# Mutations in an antibody Fv modelled against Cmr5

The target was Cmr5, a protein associated with the type III-B CRISPR (RAMP) module, from Chloroflexota. The site was a mostly helical surface, where two stretches far apart in sequence presented aromatic and aliphatic side chains alongside polar and charged ones.

Target sequence: MQTLDQQYSATAYTQVLAIKKEKDYKKYGAMAHKLPILIHTAGLAQALEFVQSRGEPIQKRLIEHLAVTIGQGNTETLLQTVRNTSLSGYIRLTRQILAALLWYKRFAQSILDVDVTEAAGKDEVLS

Starting antibody Fv: VH: QVQLVQSGAEVKKPGASVKVSCKAFGYTFTKHAIHWVRQAPGQGLEWVGWIYPKFGVTNYAQKFQGRVTMTRDTSISTAYMELSRLRSDDTAVYYCARLSIEIQGLDIWGQGTMVTVSS VL: DIQMTQSPSSVSASVGDRVTIACRASESIWDFLNWYQQRPGKAPQLLIYAASSLQSGVPSRFSGSGSGTDFTLTINSLQPEDFATYYCQQNFVLPVTFGGGTKLEIK

Here is the predicted structure of the unmutated complex.
């Protein structure tokens, strides 16, 4: 039986590897490093809405990938769950997203060659 | 001179375990996943699982879950597959193959390791 | 799981012929489809990745086409060394799955 961490890591690996084919993949990598910071400073709901309203298409794909990884299916379903859930559900969902993002950050560095220093230079949507 | 070199053939009895090694040469071992694929005599290719050596992340086909363990030693650029509680239908050639992150295909294959399970 | 169905299971053809091998996925895999050649007694070798891209060193008589669920490997002007078994493989979702193979025999 696979642990939750094993499921998150395998899914994240597969999805980040597919991003390598995209011309602007470094912007995705930059968002993977920055999104945890946004969640900590503005909360999950506002961080996700900010990316959806102001993010580039490749950055929005990270939200879609996170939705799949934590079992929410797609971005629309994830956003609906975030809006409608109880406080305890909101806290749990935030923990799930942050746990998944740990792997997205690791693979952004190892697969996409985007580290924290490069992320600071690539994500202008959050300036 | 990118290559994968596997350990030699094994003959095992039912209930035993086997551990096959796969040593990488000529490329950065930690950048590319190693997939394990087996082929029973006269049969097609069957995916067993993969390992990403940088972090040791693995994924196994459901039929092997609980019997297979994939590991690596990055200091010697070597991946391992251990299959336990062997039975006669595990008789096969076991291949390791590198998944190139650039093209996302299994572009380098080891020579194969024959594992024979007989009573 | 995504099932990969190859047809035909075997084919006989003459040197110089054009041969087409089909591969069908049970659900859309976009262009995440690879083709491998396996000669008797040898490990598989990558021929085509991303449905239609030729791997380095593969002769131009090989070509791949398709997207979604239906894919084709074509060998133009068949050569004696093309006698082998051909496998398609999807890497869109886990678990990775292969087609059943197509054995190409030269008349």
């Amino acid at each position: 039986m696979q642990t939750l961490d094993q499921q998150y890591s395998a899914t994240a690996y597969t999805q980040v590897l597919a991003i390598k084919k995209e011309k602007d993949y470094k912007k995705y990598g930059a968002m993977a490093h920055k999104l945890p910071i946004l969640i900590h400073t503005a909360g999950l709901a506002q961080a996700l809405e900010f990316v959806q309203s102001r993010g580039e298409p490749i950055q929005k794909r990270l939200i879609e990938h996170l939705a799949v990884t934590i079992g929410q299916g797609n971005t629309e379903t994830l956003l609906q769950t975030v809006r409608n859930t109880s406080l305890s559900g909101y806290i749990r969902l935030t923990r799930q997203i942050l746990a998944a993002l740990l792997w997205y950050k690791r693979f952004a560095q190892s697969i996409l060659d985007v580290d924290v220093t490069e992320a600071a230079g690539k994500d202008e949507v959050l300036s | 001179q990118v290559q994968l070199v596997q350990s030699g053939a094994e003959v095992k009895k039912p209930g035993a375990s086997v551990k096959v090694s796969c040593k990488a040469f000529g490329y950065t071992f930690t950048k590319h996943a190693i997939h394990w694929v087996r082929q029973a005599p006269g049969q097609g290719l069957e995916w067993v699982g993969w390992i990403y050596p940088k972090f040791g992340v693995t994924n196994y086909a459901q039929k092997f879950q609980g019997r297979v363990t994939m590991t690596r030693d990055t200091s010697i650029s070597t991946a391992y597959m251990e299959l336990s509680r062997l039975r006669s239908d595990d008789t096969a050639v076991y291949y390791c193959a590198r998944l190139s992150i650039e093209i996302q295909g299994l572009d380098i294959w080891g020579q194969g390791t024959m594992v024979t399970v007989s009573s | 799981d995504i099932q990969m169905t190859q047809s035909p299971s075997s084919v006989s053809a003459s040197v110089g012929d054009r041969v087409t091998i089909a591969c069908r996925a049970s659900e859309s895999i976009w262009d995440f489809l690879n083709w491998y050649q396996q000669r008797p007694g040898k490990a598989p070798q990558l021929l085509i990745y991303a449905a239609s891209s030729l791997q380095s060193g593969v002769p131009s008589r090989f070509s791949g086409s398709g997207s979604g669920t239906d894919f084709t490997l074509t060998i133009n002007s068949l050569q004696p060394e093309d006698f082998a078994t051909y496998y398609c493989q999807q890497n869109f979702v886990l678990p990775v799955t292969f087609g059943g193979g197509t054995k190409l025999e030269i008349k």

All structures and outcomes described here were computed, and none was tested by experiment. Residues are numbered sequentially along each chain, without an antibody numbering scheme.

In the starting model, heavy-chain W50, Y52, F55, V57 and N59, all in CDR-H2, covered a patch around target A10, Y13, W103 and F107. CDR-H3 met target L17 and K21, and the light chain reached target A10, A18 and K21. Each round altered the working design, meaning the best variant so far, and was judged against it.

## Round 1: heavy-chain T58->L/L99->P/Q104->V

Predicted affinity after heavy-chain T58->L/L99->P/Q104->V stood far below that of the starting design. Heavy-chain Q104 in CDR-H3 had lain against target L17 and K21 and hydrogen-bonded to the L17 backbone, while heavy-chain T58 (CDR-H2) and L99 (CDR-H3) only grazed the target. The variant could not be placed reliably. A valine side chain cannot make that hydrogen bond, and proline may have distorted the loop, but their effects were not separated.

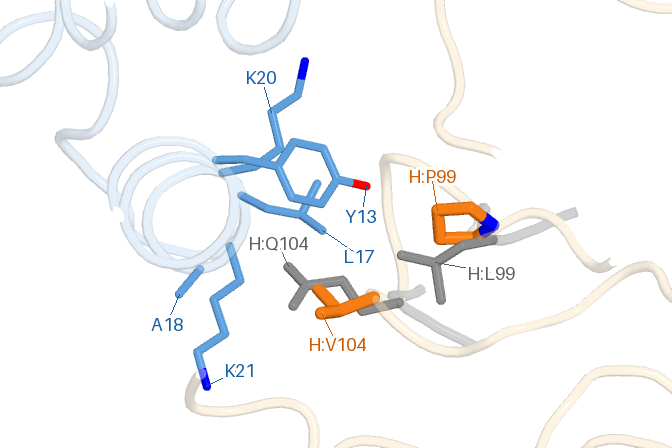
Heavy-chain Q104->V/L99->P near target Y13, L17, A18, K20 and K21, with old side chains in gray, new ones in orange and target residues in blue. In every panel, a dashed line is a polar contact in that particular model; some don't hold up in repeat predictions, and the text doesn't count them.

## Round 2: heavy-chain Y52->H/I101->D/Q104->G

The computed effect of heavy-chain Y52->H/I101->D/Q104->G on binding was strongly negative. Heavy-chain Y52 had rested against target Y13, F107 and S110, hydrogen-bonding to the serine, and heavy-chain I101 had met target L17. No dependable complex emerged. Any of the mutations could have contributed: histidine offers a smaller ring, aspartate brings charge to a nonpolar contact, and glycine removes the glutamine side chain altogether.

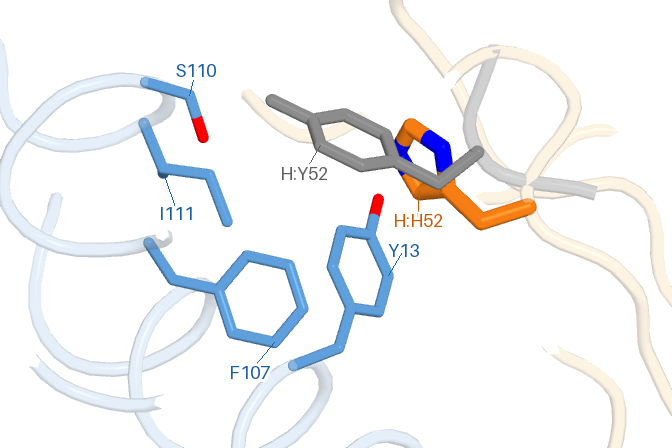
Heavy-chain Y52->H beside target Y13, F107, S110 and I111.

## Round 3: heavy-chain K31->N

Against the target, the heavy-chain K31->N form was predicted to perform far worse than the working design. This CDR-H1 lysine had formed a salt bridge with target D113 and a hydrogen bond to the backbone of target S110. Asparagine is neutral and shorter, so loss of charge and reach was a plausible cause, although the variant's position was too uncertain to show new contacts.

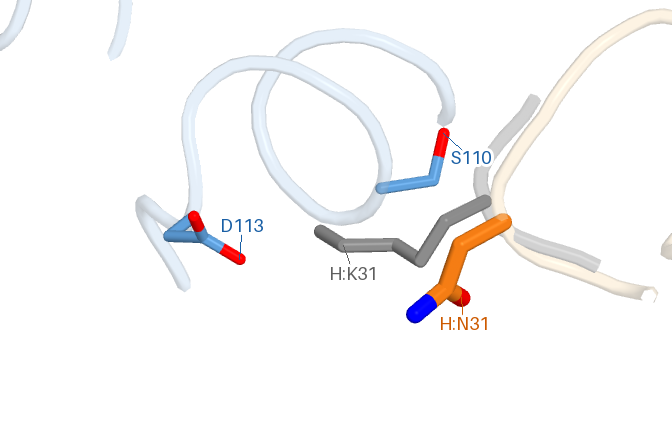
Heavy-chain K31->N, superimposed on the earlier design's pose, with target S110 and D113.

## Round 4: heavy-chain T58->Y/L99->I and light-chain F32->Y

After heavy-chain T58->Y/L99->I and light-chain F32->Y, the modelled affinity was lower. Heavy-chain Y58 gained packing and a hydrogen bond with target Q6, and heavy-chain A33 now met target Y13. Heavy-chain I99 brushed target Y13 and L17 as leucine had, while light-chain Y32 in CDR-L1 kept the ring contact with target A18 and K21. The contacts did not explain the decline.

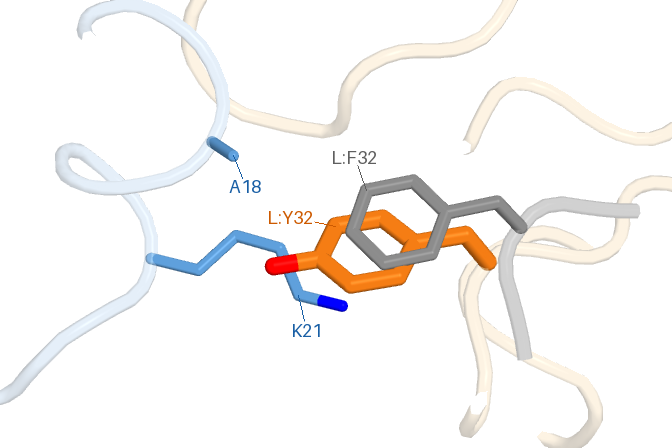
Light-chain F32->Y beside target A18 and K21.

## Round 5: heavy-chain K31->H

By the model's reckoning, the heavy-chain K31->H variant was a much weaker binder than the working design. It had no trustworthy binding geometry. Histidine is mostly uncharged at neutral pH and lacks lysine's flexible reach. Together with the asparagine result, this suggested that the starting design relied on a long, positive side chain near target D113.

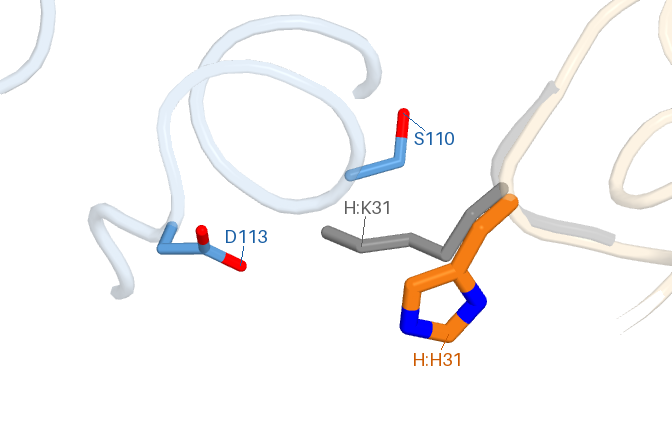
Heavy-chain K31->H, overlaid on the earlier design's pose, with target S110 and D113.

## Round 6: light-chain F92->Y

Predicted affinity after light-chain F92->Y stood above that of the working design. Both the old and new rings at this CDR-L3 position only skimmed target T14, so direct contacts gave no explanation. The added hydroxyl may have suited a partly exposed position. Light-chain Y92 was carried forward.

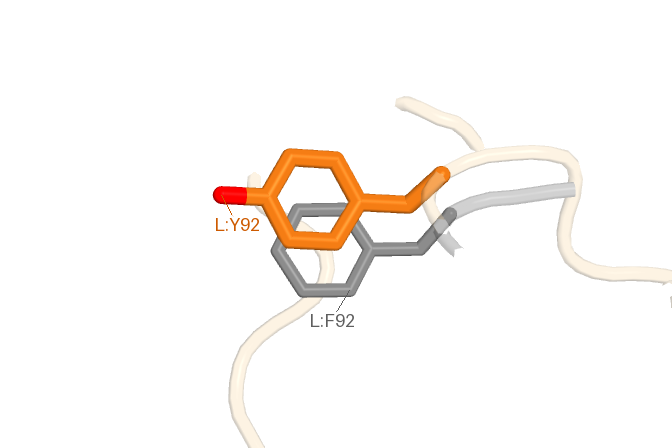
Light-chain F92->Y, with no target residue near enough to be drawn.

## Round 7: heavy-chain Y52->F/L99->F and light-chain N91->G

The modelled effect of heavy-chain Y52->F/L99->F and light-chain N91->G on binding was sharply negative. The Fv could not be positioned with any certainty. Phenylalanine at heavy-chain 52 kept the ring but lacked the hydroxyl for bonding to target S110. That loss could not take sole blame, because heavy-chain F99 might have crowded CDR-H3, and glycine might have loosened CDR-L3, even though light-chain N91 had no lasting target contact.

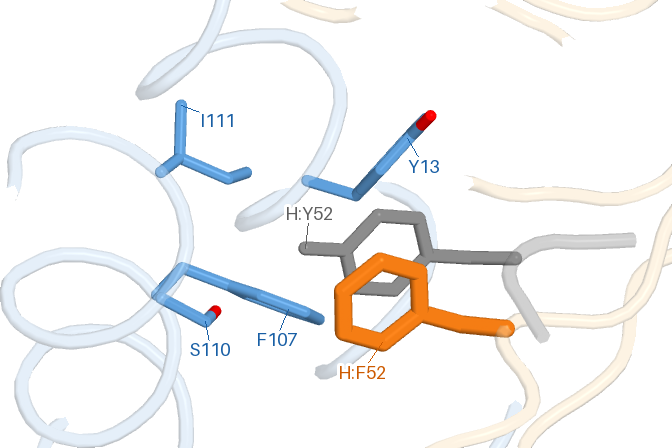
Heavy-chain Y52->F with target Y13, F107, S110 and I111.

## Round 8: light-chain F32->Q/V93->G

The light-chain F32->Q/V93->G form was predicted to perform better against the target than the working design. Glutamine made only glancing contact with target A18 and K21, where phenylalanine had packed, and the salt bridge from light-chain D31 to target K21 disappeared. Light-chain position 93 in CDR-L3 had no persistent contact before or after. This sparser interface did not account for the gain. Both mutations entered the working design.

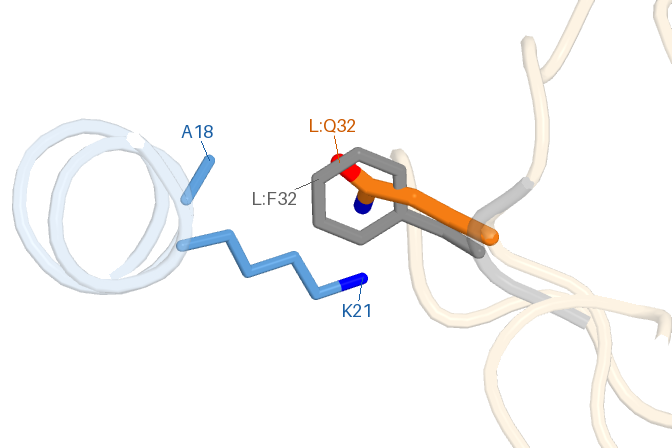
Light-chain F32->Q next to target A18 and K21.

## Round 9: light-chain Q32->F

After light-chain Q32->F, the computed affinity was lower. The ring again lay against target A18 and K21, and light-chain D31 recovered its salt bridge. This reversal isolated position 32: in this background glutamine was preferred, for reasons the contacts did not reveal. The working design kept light-chain Q32.

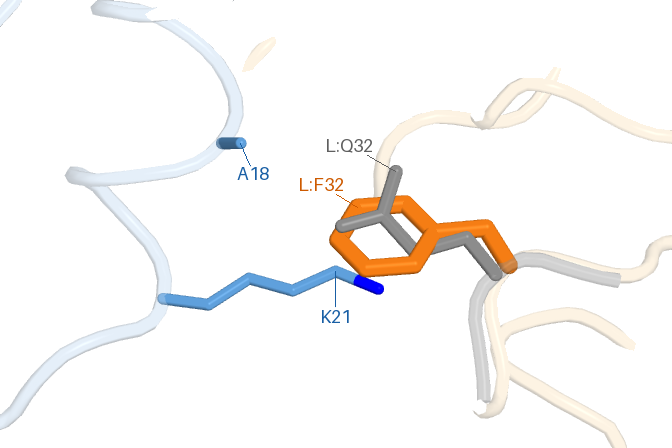
Light-chain Q32->F next to target A18 and K21.

## Round 10: heavy-chain F55->S/I101->F and light-chain L94->V

The model rated the variant with heavy-chain F55->S/I101->F and light-chain L94->V a far weaker binder than the working design. Heavy-chain F55 had nestled among target W103, R106, F107 and S110. Heavy-chain I101 had touched target L17 and I111, and light-chain L94 had met target A10 and T14. No reliable arrangement was found for the variant. Serine could hardly replace the broad face of a ring, but added bulk at heavy-chain 101 or shorter reach at light-chain 94 may also have mattered.

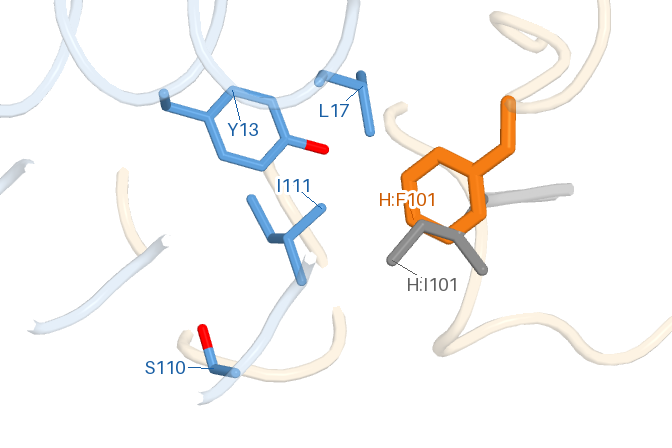
Heavy-chain I101->F with target Y13, L17, S110 and I111.

## Round 11: light-chain W30->Y/Q32->F/P95->Y

Expected affinity after light-chain W30->Y/Q32->F/P95->Y stood above that of the working design. Light-chain F32 regained its packing with target A18 and K21, and the light-chain D31 salt bridge returned. The same contacts had accompanied a decline in round 9, so the difference lay with light-chain W30->Y, P95->Y or both. Neither position held a steady target contact before or after, which suggested an indirect effect, perhaps on the shapes of CDR-L1 and CDR-L3. All three mutations were carried forward.

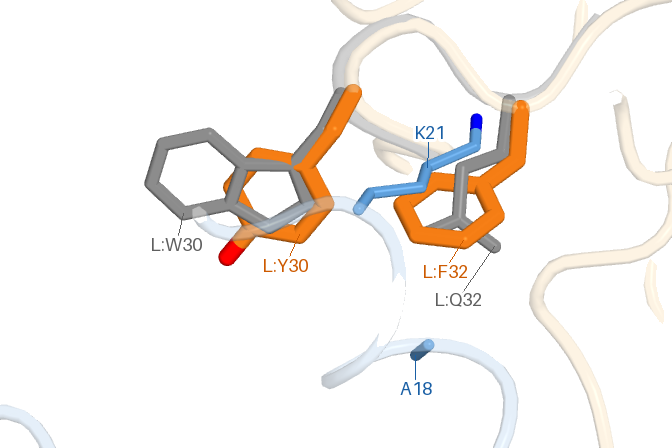
Light-chain Q32->F/W30->Y with target A18 and K21.

## Round 12: light-chain F32->Q

The predicted effect of light-chain F32->Q on binding was roughly neutral. Packing against target A18 and K21 again dwindled to a light touch. Glutamine's earlier advantage had vanished, so the preference here appeared to depend on the surrounding light-chain residues. The working design retained phenylalanine.

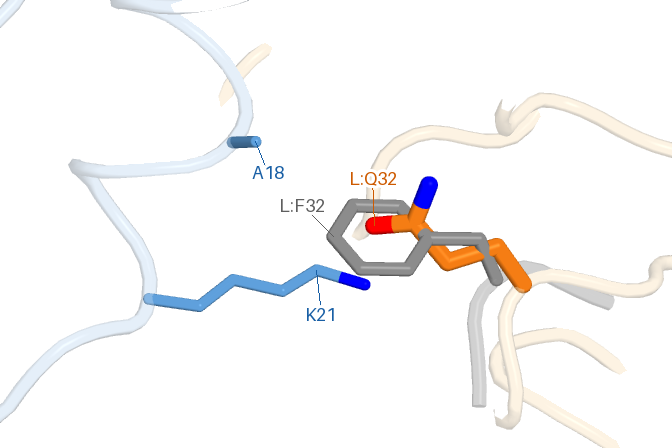
Light-chain F32->Q beside target A18 and K21.

## Round 13: heavy-chain Q104->Y and light-chain F32->D/L94->S

Against the target, the form with heavy-chain Q104->Y and light-chain F32->D/L94->S was computed to perform worse than the working design. Heavy-chain Y104 kept the packing with target L17 and K21 and hydrogen-bonded to their backbones. Light-chain D32 gave up the ring's packing and took over the salt bridge to target K21 from light-chain D31. Light-chain S94 lost leucine's contact with target A10. Lost nonpolar packing may have outweighed the new polar contacts, though no mutation was isolated.

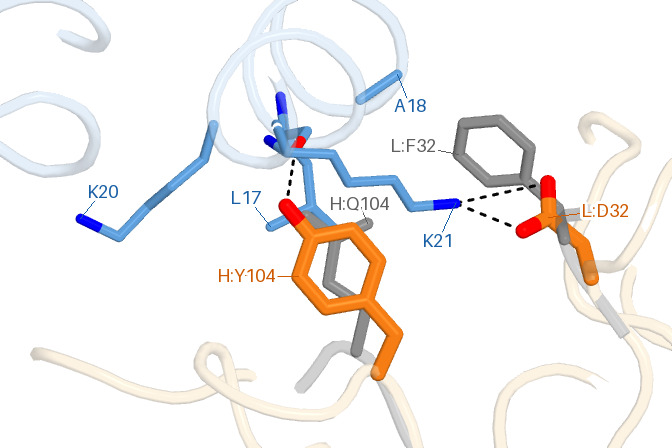
Heavy-chain Q104->Y and light-chain F32->D with target L17, A18, K20 and K21.

## Round 14: light-chain D31->S

After light-chain D31->S, the predicted affinity was about the same. Serine lost the salt bridge to target K21 and formed no stable contact in its place. The bridge apparently contributed little, as is common when water competes for surface charges. The working design was unchanged.

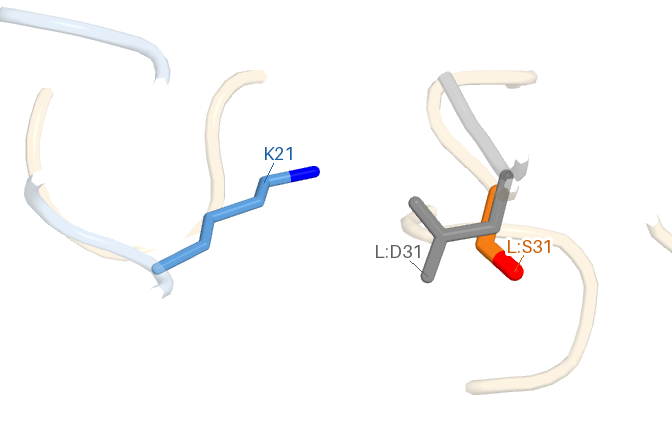
Light-chain D31->S beside target K21.

## Round 15: heavy-chain Q104->W

By the model's reckoning, the heavy-chain Q104->W variant was a far weaker binder than the working design. Tryptophan lay against target L17 and A18 but lost the hydrogen bond to the L17 backbone and the packing with K21. Light-chain F32 also lost contact with target A18. The bulky indole probably sacrificed a polar anchor while intruding on its light-chain neighbour. This fitted the milder decline of the tyrosine-containing variant, which had kept the backbone bond.

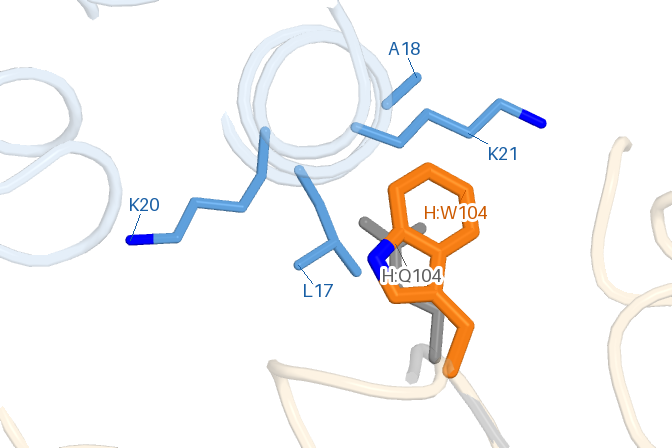
Heavy-chain Q104->W with target L17, A18, K20 and K21.

## The final design

The best design overall came from round 11 and was predicted to bind far better than the start, with a confidently modelled interface. Its net mutations were light-chain W30->Y/F92->Y/V93->G/P95->Y, all at positions with little or no direct target contact.

Final sequence: VH: QVQLVQSGAEVKKPGASVKVSCKAFGYTFTKHAIHWVRQAPGQGLEWVGWIYPKFGVTNYAQKFQGRVTMTRDTSISTAYMELSRLRSDDTAVYYCARLSIEIQGLDIWGQGTMVTVSS VL: DIQMTQSPSSVSASVGDRVTIACRASESIYDFLNWYQQRPGKAPQLLIYAASSLQSGVPSRFSGSGSGTDFTLTINSLQPEDFATYYCQQNYGLYVTFGGGTKLEIK

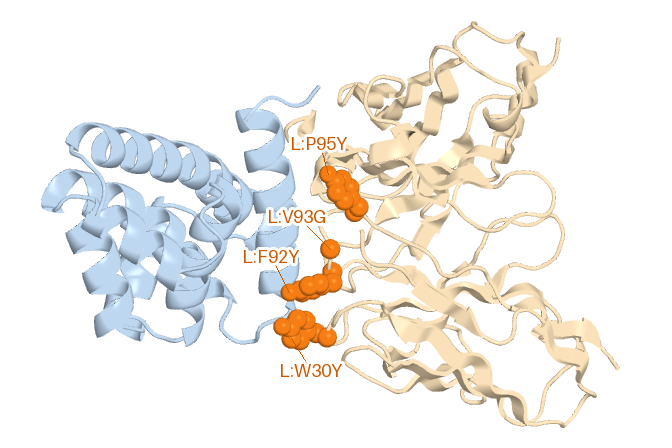
The whole final complex, with the target in pale blue, the binder in pale orange and side chains that differ from the start as orange spheres.

## What Cmr5 wants from a binder

The predictions favored keeping an aromatic CDR-H2 surface: heavy-chain W50 against target A10 and Y13, heavy-chain Y52 against target Y13 and F107 with a hydrogen bond to S110, and heavy-chain F55 against target W103, R106 and F107. Aliphatic side chains flanked it, with heavy-chain V57 at target S9 and W103, heavy-chain I101 at target I111, and light-chain L94 at target A10. These assignments rested on modelled contacts and, for some positions, combined mutations.

Single mutations supported glutamine at heavy-chain 104, which could both pack and bond to the target L17 backbone, and lysine at heavy-chain 31. The lysine was tested only in the starting design, and its contacts were not evident in the final interface. Near target A18 and K21, the final light chain tolerated either serine at 31 or glutamine at 32.

The predictions argued against asparagine or histidine at heavy-chain 31, tryptophan at heavy-chain 104, and combinations that put small polar residues in place of nonpolar contacts. They favored preserving the heavy-chain contacts while adjusting the light-chain loops around them.